Reading a nanobody interface with a DUF600 family protein

The target is a DUF600 family protein from Gammaproteobacteria. The site combines helices with neighbouring loops and strands, and its surface mixes acidic, polar and hydrophobic side chains.

Target sequence: MRTDQEIYNDIGSVLLSIAPENASKVIMRAELSPENDHCKCEFDYINADTGNTDWFSAGAQANGDLFDFLVELRNYFLDNFKSKEKPFWHGCEVTVDVEALKINIEFKYEN

Starting nanobody (VHH) sequence: QLQLVESGGGLVQPGGSLRLSCAASGFRSRRHEMAWVRQPHGKGLEYIATINPIQGSTWYSDSVKGRFTISRDNAKNTLYLQMNSLKPEDTAMYYCAKTRGGRPTPEGIEYKGQGTQVTVSS

Co-folded model of the target and the binder:
Amino acid sequence: MRTDQEIYNDIGSVLLSIAPENASKVIMRAELSPENDHCKCEFDYINADTGNTDWFSAGAQANGDLFDFLVELRNYFLDNFKSKEKPFWHGCEVTVDVEALKINIEFKYEN
Amino acid sequence: QLQLVESGGGLVQPGGSLRLSCAASGFRSRRHEMAWVRQPHGKGLEYIATINPIQGSTWYSDSVKGRFTISRDNAKNTLYLQMNSLKPEDTAMYYCAKTRGGRPTPEGIEYKGQGTQVTVSS
């Protein structure tokens, strides 16, 4: 099983590859089913030319890869995080800074 | 328009070294996962090394791990492969590739150059 950082790096690489050319930041908002059998992903970017937030869509290959990576990441948490006081996350917001090439993931638990 | 131009291939004796270069144009290669793939005569493509834009993380196939090093020079938009301790089984056409990222699979190759031949003869 890969480390969480290795999985983060691949998520970031896919997001960078599908991002519009003039993006300064890419944002993915994902909801992963409890059964790991589907994912709803939405994408936004910050337009470097205008400063506006605009949406975009990914192709089937990128959506499939991101789904697989999110499942892998949640399985990593299951294998390495056993606290009974915290439910496992059902979604996340992933942000990639295009110039710094840095990824940040905010996980969403119950609500 | 995208271009990847490989160079540095040639004939070398077993145990020798070569350094391959890949000049990229039409995109910023730093922003993307880049790979070296090779194709021995009459065989399929083999991923041998990747470099990820996030933190510059690298991956190597077992066949080259410890002998080959992938790197890039972002100022020159150029990818490199340092190949040491070359073996006859390393003989192949070597291609630089822009990849979508993730697992090193043929489906992940978005664009591949024309290649440079490496021949290791005993």

The structures, like the direction of every binding change, are computed predictions that no measurement has confirmed. Residues are numbered sequentially along each chain, not by an antibody scheme, and the nanobody's binding loops are called CDR1, CDR2 and CDR3. Each design makes one substitution in the working design, the best so far, and is compared with it.

Problem: N52G removes the asparagine side chain at binder position 52, in CDR2. How does this design compare with the start?

Solution: Predicted affinity increases, and this becomes the working design. Asn52 hydrogen-bonds to target Asp10 and the backbone of target Asn9, whereas Gly52 makes no lasting contact. Its neighbours adjust: binder Ile54 reaches target Leu16, binder Gln55 hydrogen-bonds to target Gln5, and binder Ser57 trades its hydrogen bond with target Asn9 for packing. Glycine may let the loop settle differently.

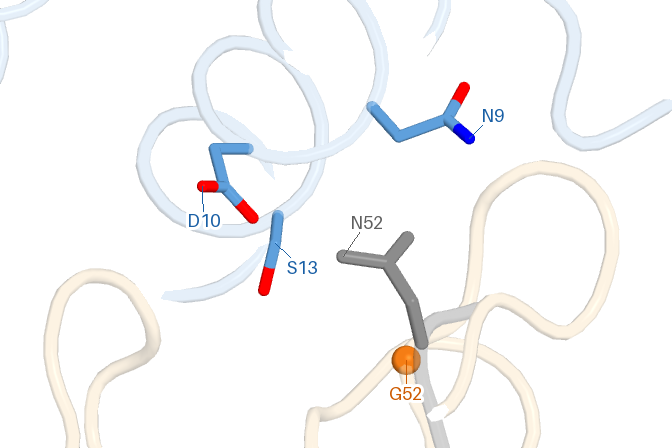
N52G beside target Asn9, Asp10 and Ser13, with the old side chain gray, the new residue orange and target residues blue. Dashes in these pictures mark polar contacts in a single prediction; the text counts only contacts that most of the models share.

Problem: G101A adds a methyl group in the binder's CDR3. What follows?

Solution: The design outperforms the working design in silico and replaces it. Gly101 only grazes target Ser13, Val14 and Asp65, while Ala101 rests against target Asp10. Binder Arg28 gains a salt bridge to target Glu21 and binder His32 meets target Ser17, though binder Gln55 loses its packing with target Gln5. The methyl may fill a small space or steady the loop.

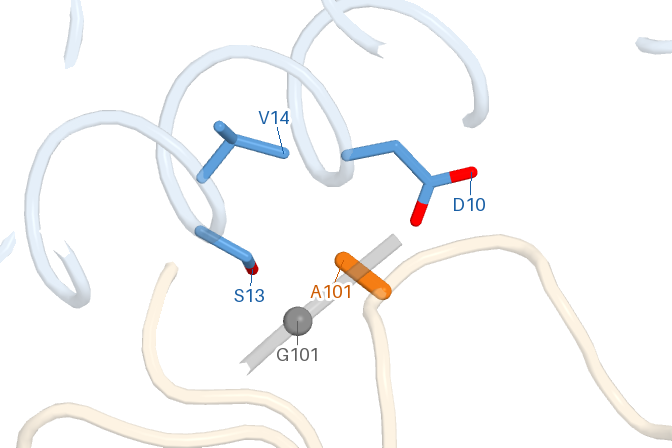
G101A with target Asp10, Ser13 and Val14.

Problem: What happens when R100T puts a short, neutral threonine in CDR3?

Solution: Predicted affinity decreases sharply, so Arg100 stays. The arginine lies against target Gln61, hydrogen-bonds to it and forms a salt bridge with target Asp65. Threonine scarcely reaches either, which suggests that length and positive charge matter here.

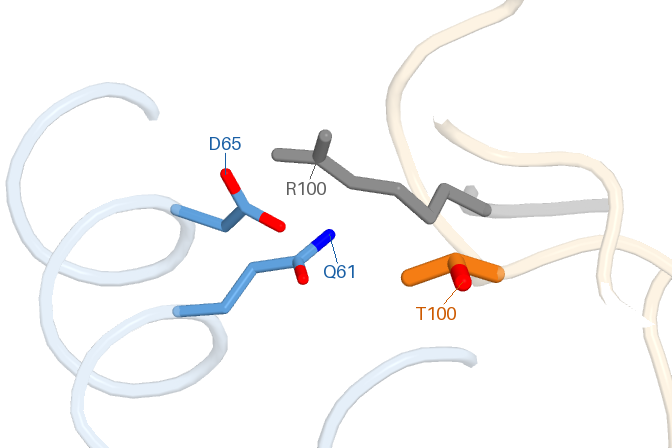
R100T with target Gln61 and Asp65.

Problem: R28K exchanges one positive side chain for another in CDR1. Does the prediction move?

Solution: Predicted affinity is about the same, and the working design keeps Arg28. Its salt bridge with target Glu21 fades to a marginal contact with lysine. Meanwhile binder Arg30 leaves target Leu101 and pairs with target Glu99, which may compensate.

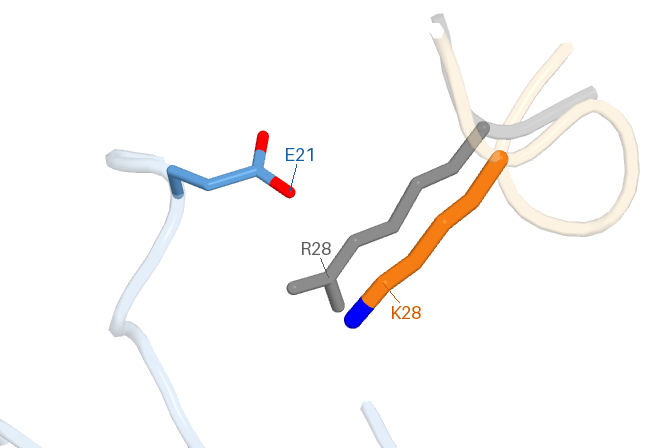
R28K with target Glu21.

Problem: G102R places a long, charged side chain in CDR3. How does the design fare?

Solution: It underperforms in silico and is set aside. Gly102 lightly brushes target Asp10 and Phe69, and Arg102 lies against that phenylalanine. The added contact does not explain the loss, though the loop may need glycine's flexibility.

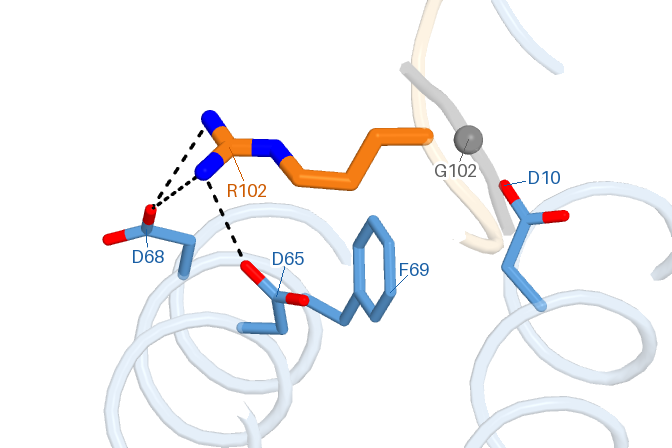
G102R with target Asp10, Asp65, Asp68 and Phe69.

Problem: A101N replaces the CDR3 alanine with a larger, polar amide. What is the effect?

Solution: Predicted affinity is lower, and Ala101 remains. Asparagine contacts target Ser13 and Val14 in place of Asp10, while binder Arg31 gains packing with target Leu16 and a hydrogen bond to the backbone of target Ala19. Since alanine ranks above both glycine and asparagine, a small nonpolar side chain seems to fit best.

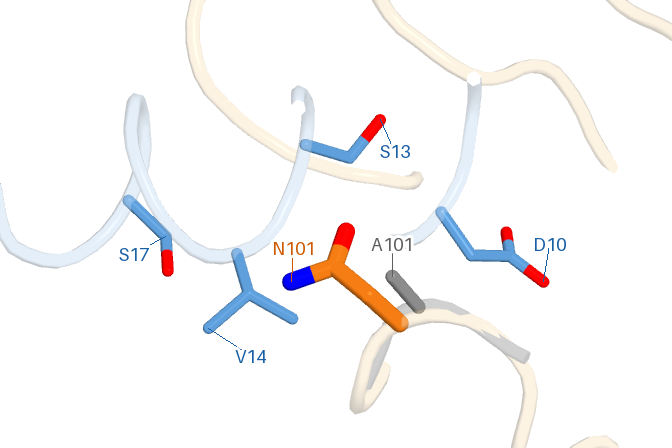
A101N with target Asp10, Ser13, Val14 and Ser17.

Problem: R31K turns another CDR1 arginine into lysine. How does it compare?

Solution: The substitution is predicted to be damaging and is not kept. Arg31 hydrogen-bonds to the backbone of target Pro20 and Glu21, whereas lysine only skims target Leu16, Val98 and Leu101. Binder Arg28 also loses target Glu21 and binder His32 loses target Ser17, although binder Ser57 regains its bond to target Asn9. Arginine's broad guanidinium group can probably span backbone carbonyls in a way that lysine's single amine cannot.

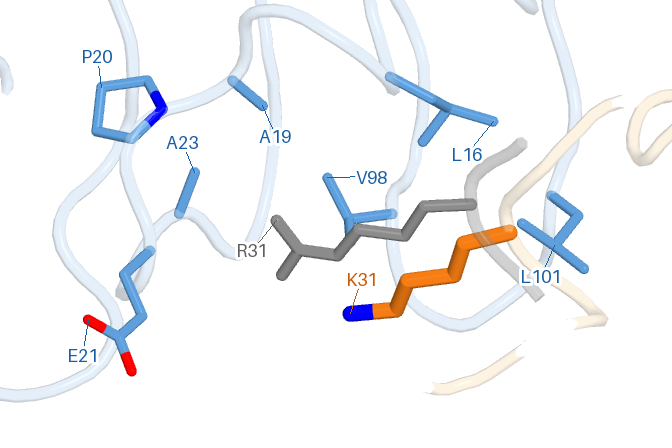
R31K with target residues including Leu16, Pro20, Glu21 and Val98.

Problem: What does an aromatic ring do in CDR2, introduced by S57Y?

Solution: It is predicted to be tolerated, with no clear gain, so Ser57 stays. Serine has only a faint contact with target Asn9 in the working design, while tyrosine lies across target Glu6 and Asn9. Covering these polar side chains may be worth little.

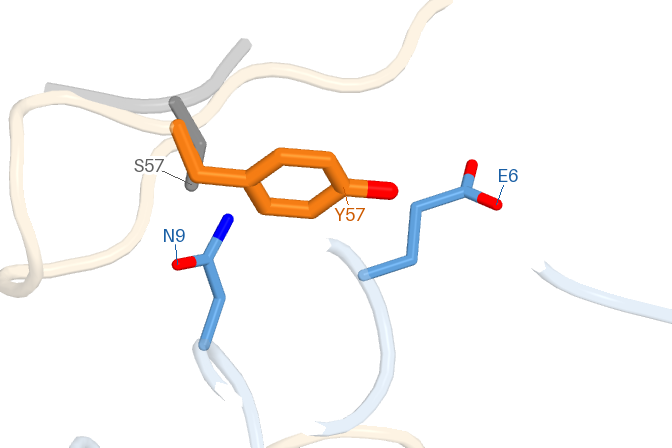
S57Y with target Glu6 and Asn9.

Problem: E33Y swaps an acidic CDR1 residue for tyrosine. Which way does the prediction go?

Solution: Predicted affinity decreases, and Glu33 is retained. Locally the change looks attractive: glutamate sits near the like charge of target Asp10, while tyrosine hydrogen-bonds to that aspartate and leans against it and target Ser13. Binder Arg30 and Arg31 gain contacts too. However, binder Arg103 loses its salt bridges with target Asp65 and Asp68, so a disturbance of CDR3 may outweigh the gains.

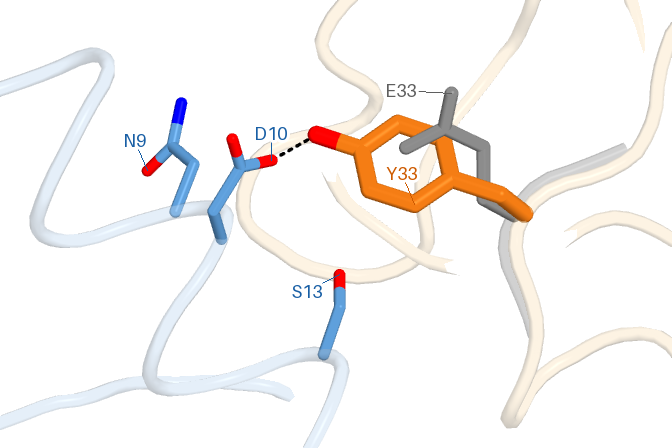
E33Y with target Asn9, Asp10 and Ser13.

Problem: Q55Y replaces a CDR2 glutamine with tyrosine. What results?

Solution: Predicted affinity is essentially unchanged, and the working design stands. Gln55 hardly meets target Leu101. Tyr55 makes a backbone-to-backbone hydrogen bond with it, lies along target Lys102 and Ile103, and hydrogen-bonds to the latter's backbone. Binder Arg31 also bonds to the backbone of target Ala19. The contacts leave the lack of improvement unexplained.

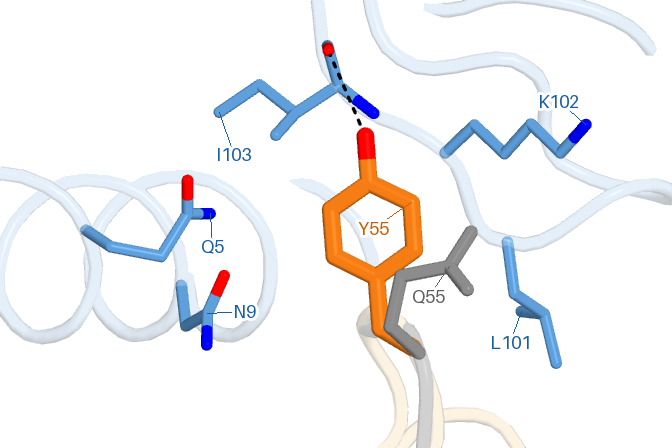
Q55Y with target Gln5, Asn9, Leu101, Lys102 and Ile103.

Problem: G52N returns asparagine to CDR2, now with binder Ala101 present. How does this design rank?

Solution: Its predicted affinity is higher, and it becomes the working design. Where glycine has no stable contact, Asn52 rests against target Asn9 and hydrogen-bonds to target Asp10. Binder Ser57 bonds to target Asn9 again, and binder Arg31 adds contacts with target Leu16 and the backbone of target Ala19. Removing and restoring this asparagine thus both rank as gains. Ala101 may change what position 52 prefers, or the reversal may reflect variability in the predictions.

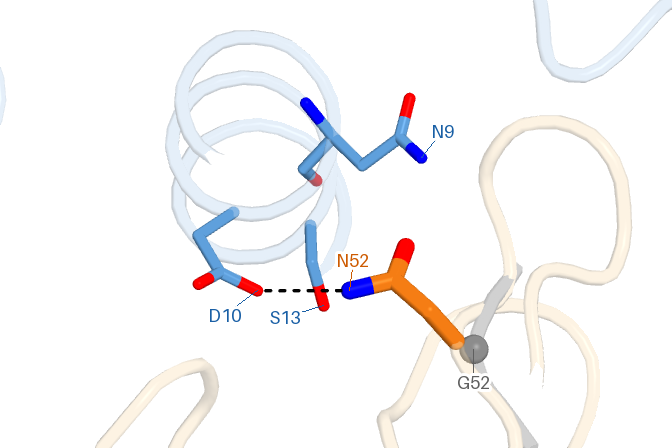
G52N with target Asn9, Asp10 and Ser13.

Problem: I54R trades a branched hydrophobic residue in CDR2 for arginine. What is the outcome?

Solution: Predicted affinity is far lower, so Ile54 stays. Isoleucine nestles against target Asn9, Gly12 and Leu16, where the glycine leaves room on the helix surface. The arginine variant cannot be placed reliably on the target, so its contacts are unknown. A long, charged side chain plausibly fits this patch poorly.

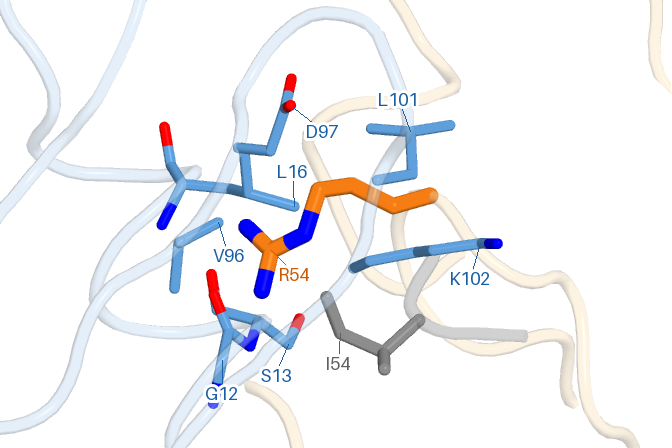
I54R laid onto the earlier design's pose, with target residues including Gly12, Leu16, Val96 and Leu101.

Problem: S29F puts a bulky phenylalanine in CDR1. Does it matter?

Solution: The design performs about equally in silico and is not carried forward. Neither side chain holds a contact with the target, which probably explains the indifference. Binder Ile54 gains contact with target Leu101 without evident benefit.

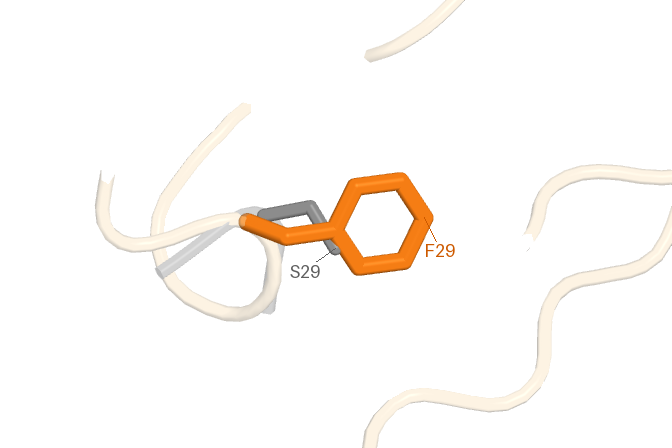
S29F, with no target residue close enough to be drawn.

Problem: How does histidine compare with arginine in CDR1, in the substitution R28H?

Solution: Histidine is predicted to be tolerated, ranking about level, and Arg28 remains. A hydrogen bond to target Glu21 replaces the salt bridge. Together with the lysine result, this suggests that the salt bridge is dispensable.

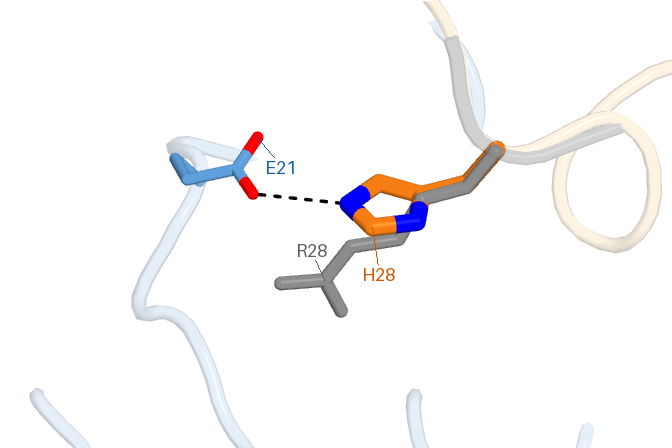
R28H with target Glu21.

Problem: R31K is made in CDR1 again, this time alongside binder Asn52. What happens in this background?

Solution: The design underperforms in silico, and Arg31 is kept. Arginine here lies against target Leu16 and hydrogen-bonds to the backbone of target Ala19, Pro20 and Glu21. Lysine manages only glancing contact with target Leu16 and Val98. The same result in two backgrounds strengthens the inference that these backbone bonds matter.

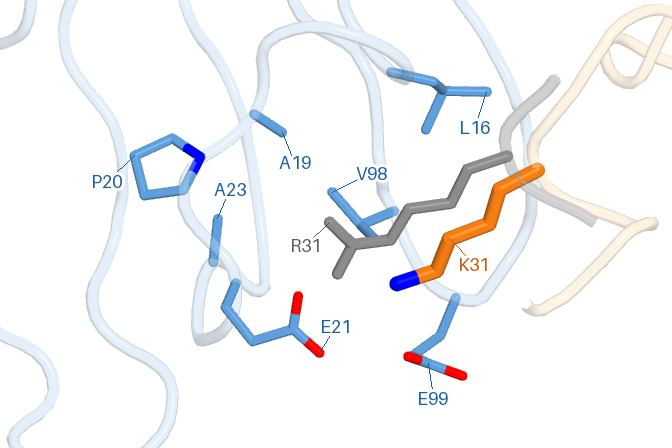
R31K with target residues including Leu16, Ala19, Pro20 and Glu21.

Problem: E33L replaces the CDR1 glutamate with a nonpolar leucine. What does the prediction show?

Solution: The substitution is predicted to be damaging, so Glu33 stays. Leucine removes the like charge near target Asp10 but hardly engages that residue or target Ser13. Binder Ala101 gains contact with target Phe69, and the backbone of binder Gly102 bonds to target Asp10. Against this, binder Arg31 loses its bond to target Ala19, and binder Arg103 loses its salt bridges, as it does with E33Y. Glu33 may therefore help position CDR3.

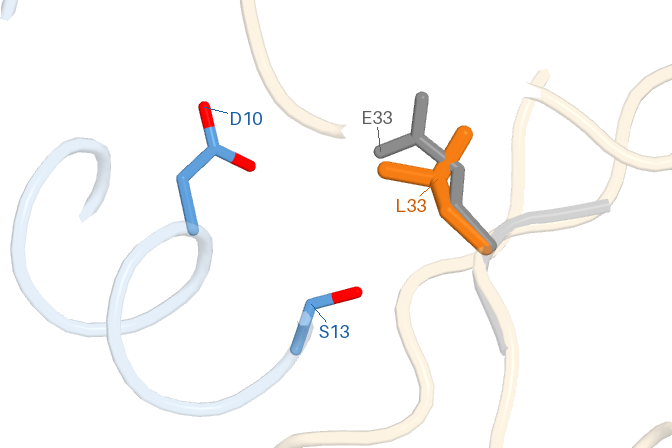
E33L with target Asp10 and Ser13.

Problem: N52D keeps the shape of the CDR2 asparagine but adds a negative charge. How does it fare?

Solution: Predicted affinity decreases, and Asn52 remains. Packing with target Asn9 and the hydrogen bond to target Asp10 give way to two negative charges close together. Binder Ala101 also loses target Asp10, and binder Arg30 loses target Leu101. Repulsion is a likely cause, and one that neither glycine nor asparagine would face.

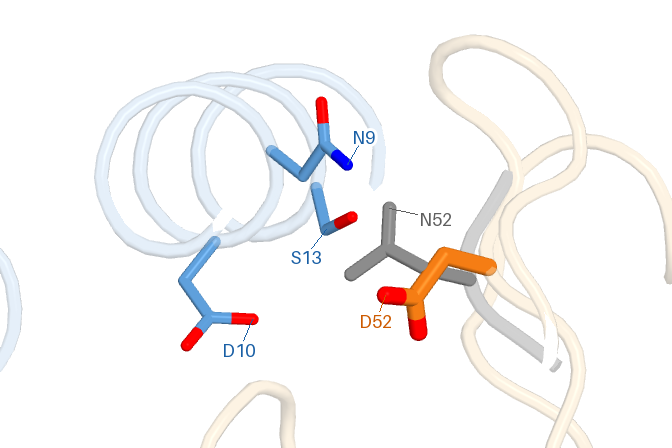
N52D with target Asn9, Asp10 and Ser13.

Problem: R103Y exchanges a CDR3 arginine for tyrosine. What is the effect?

Solution: Predicted affinity holds about steady, and the working design keeps Arg103. Its salt bridges to target Asp65 and Asp68 are lost, but tyrosine hydrogen-bonds to target Asp65 and rests against it and target Phe69. These replacements may offset the lost charge pairing.

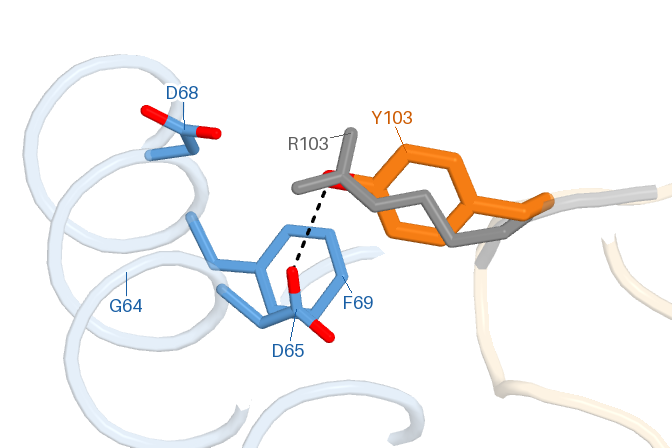
R103Y with target Gly64, Asp65, Asp68 and Phe69.

The best design overall is the one produced by G52N. Because the two accepted substitutions at position 52 cancel, it differs from the start only by G101A. Its predicted affinity is far higher than that of the start, and its interface is modelled with confidence.

Final sequence: QLQLVESGGGLVQPGGSLRLSCAASGFRSRRHEMAWVRQPHGKGLEYIATINPIQGSTWYSDSVKGRFTISRDNAKNTLYLQMNSLKPEDTAMYYCAKTRAGRPTPEGIEYKGQGTQVTVSS

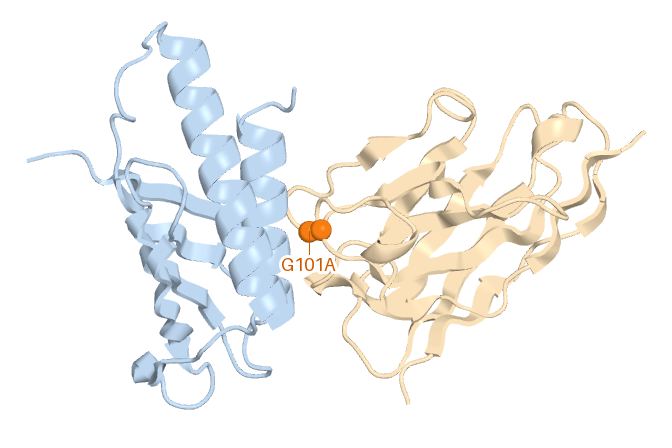
The whole final complex, with the target pale blue, the binder pale orange and the side chain that differs from the start, Ala101, as orange spheres.

Against this target, the predictions depend most strongly on binder Ile54 and Arg100. They favor a hydrophobic side chain at 54, over target Gly12 and Leu16, and a long, positive one at 100, reaching target Gln61 and Asp65. They also favor arginine at binder position 31 to bond with the target backbone from Ala19 to Glu21, a small alanine at 101 against target Asp10, and glycine over arginine at 102. With that alanine present, neutral asparagine is preferred at binder position 52, and Glu33 ranks above both replacements despite the like charge nearby.

The predictions argue against arginine at binder position 54, a short neutral residue at 100, lysine at 31, asparagine at 101 and a negative charge at 52. Binder positions 28, 29, 55, 57 and 103 accept the substitutions tried without clear benefit, so preserving the main anchors is favored over simply adding aromatic contacts around them.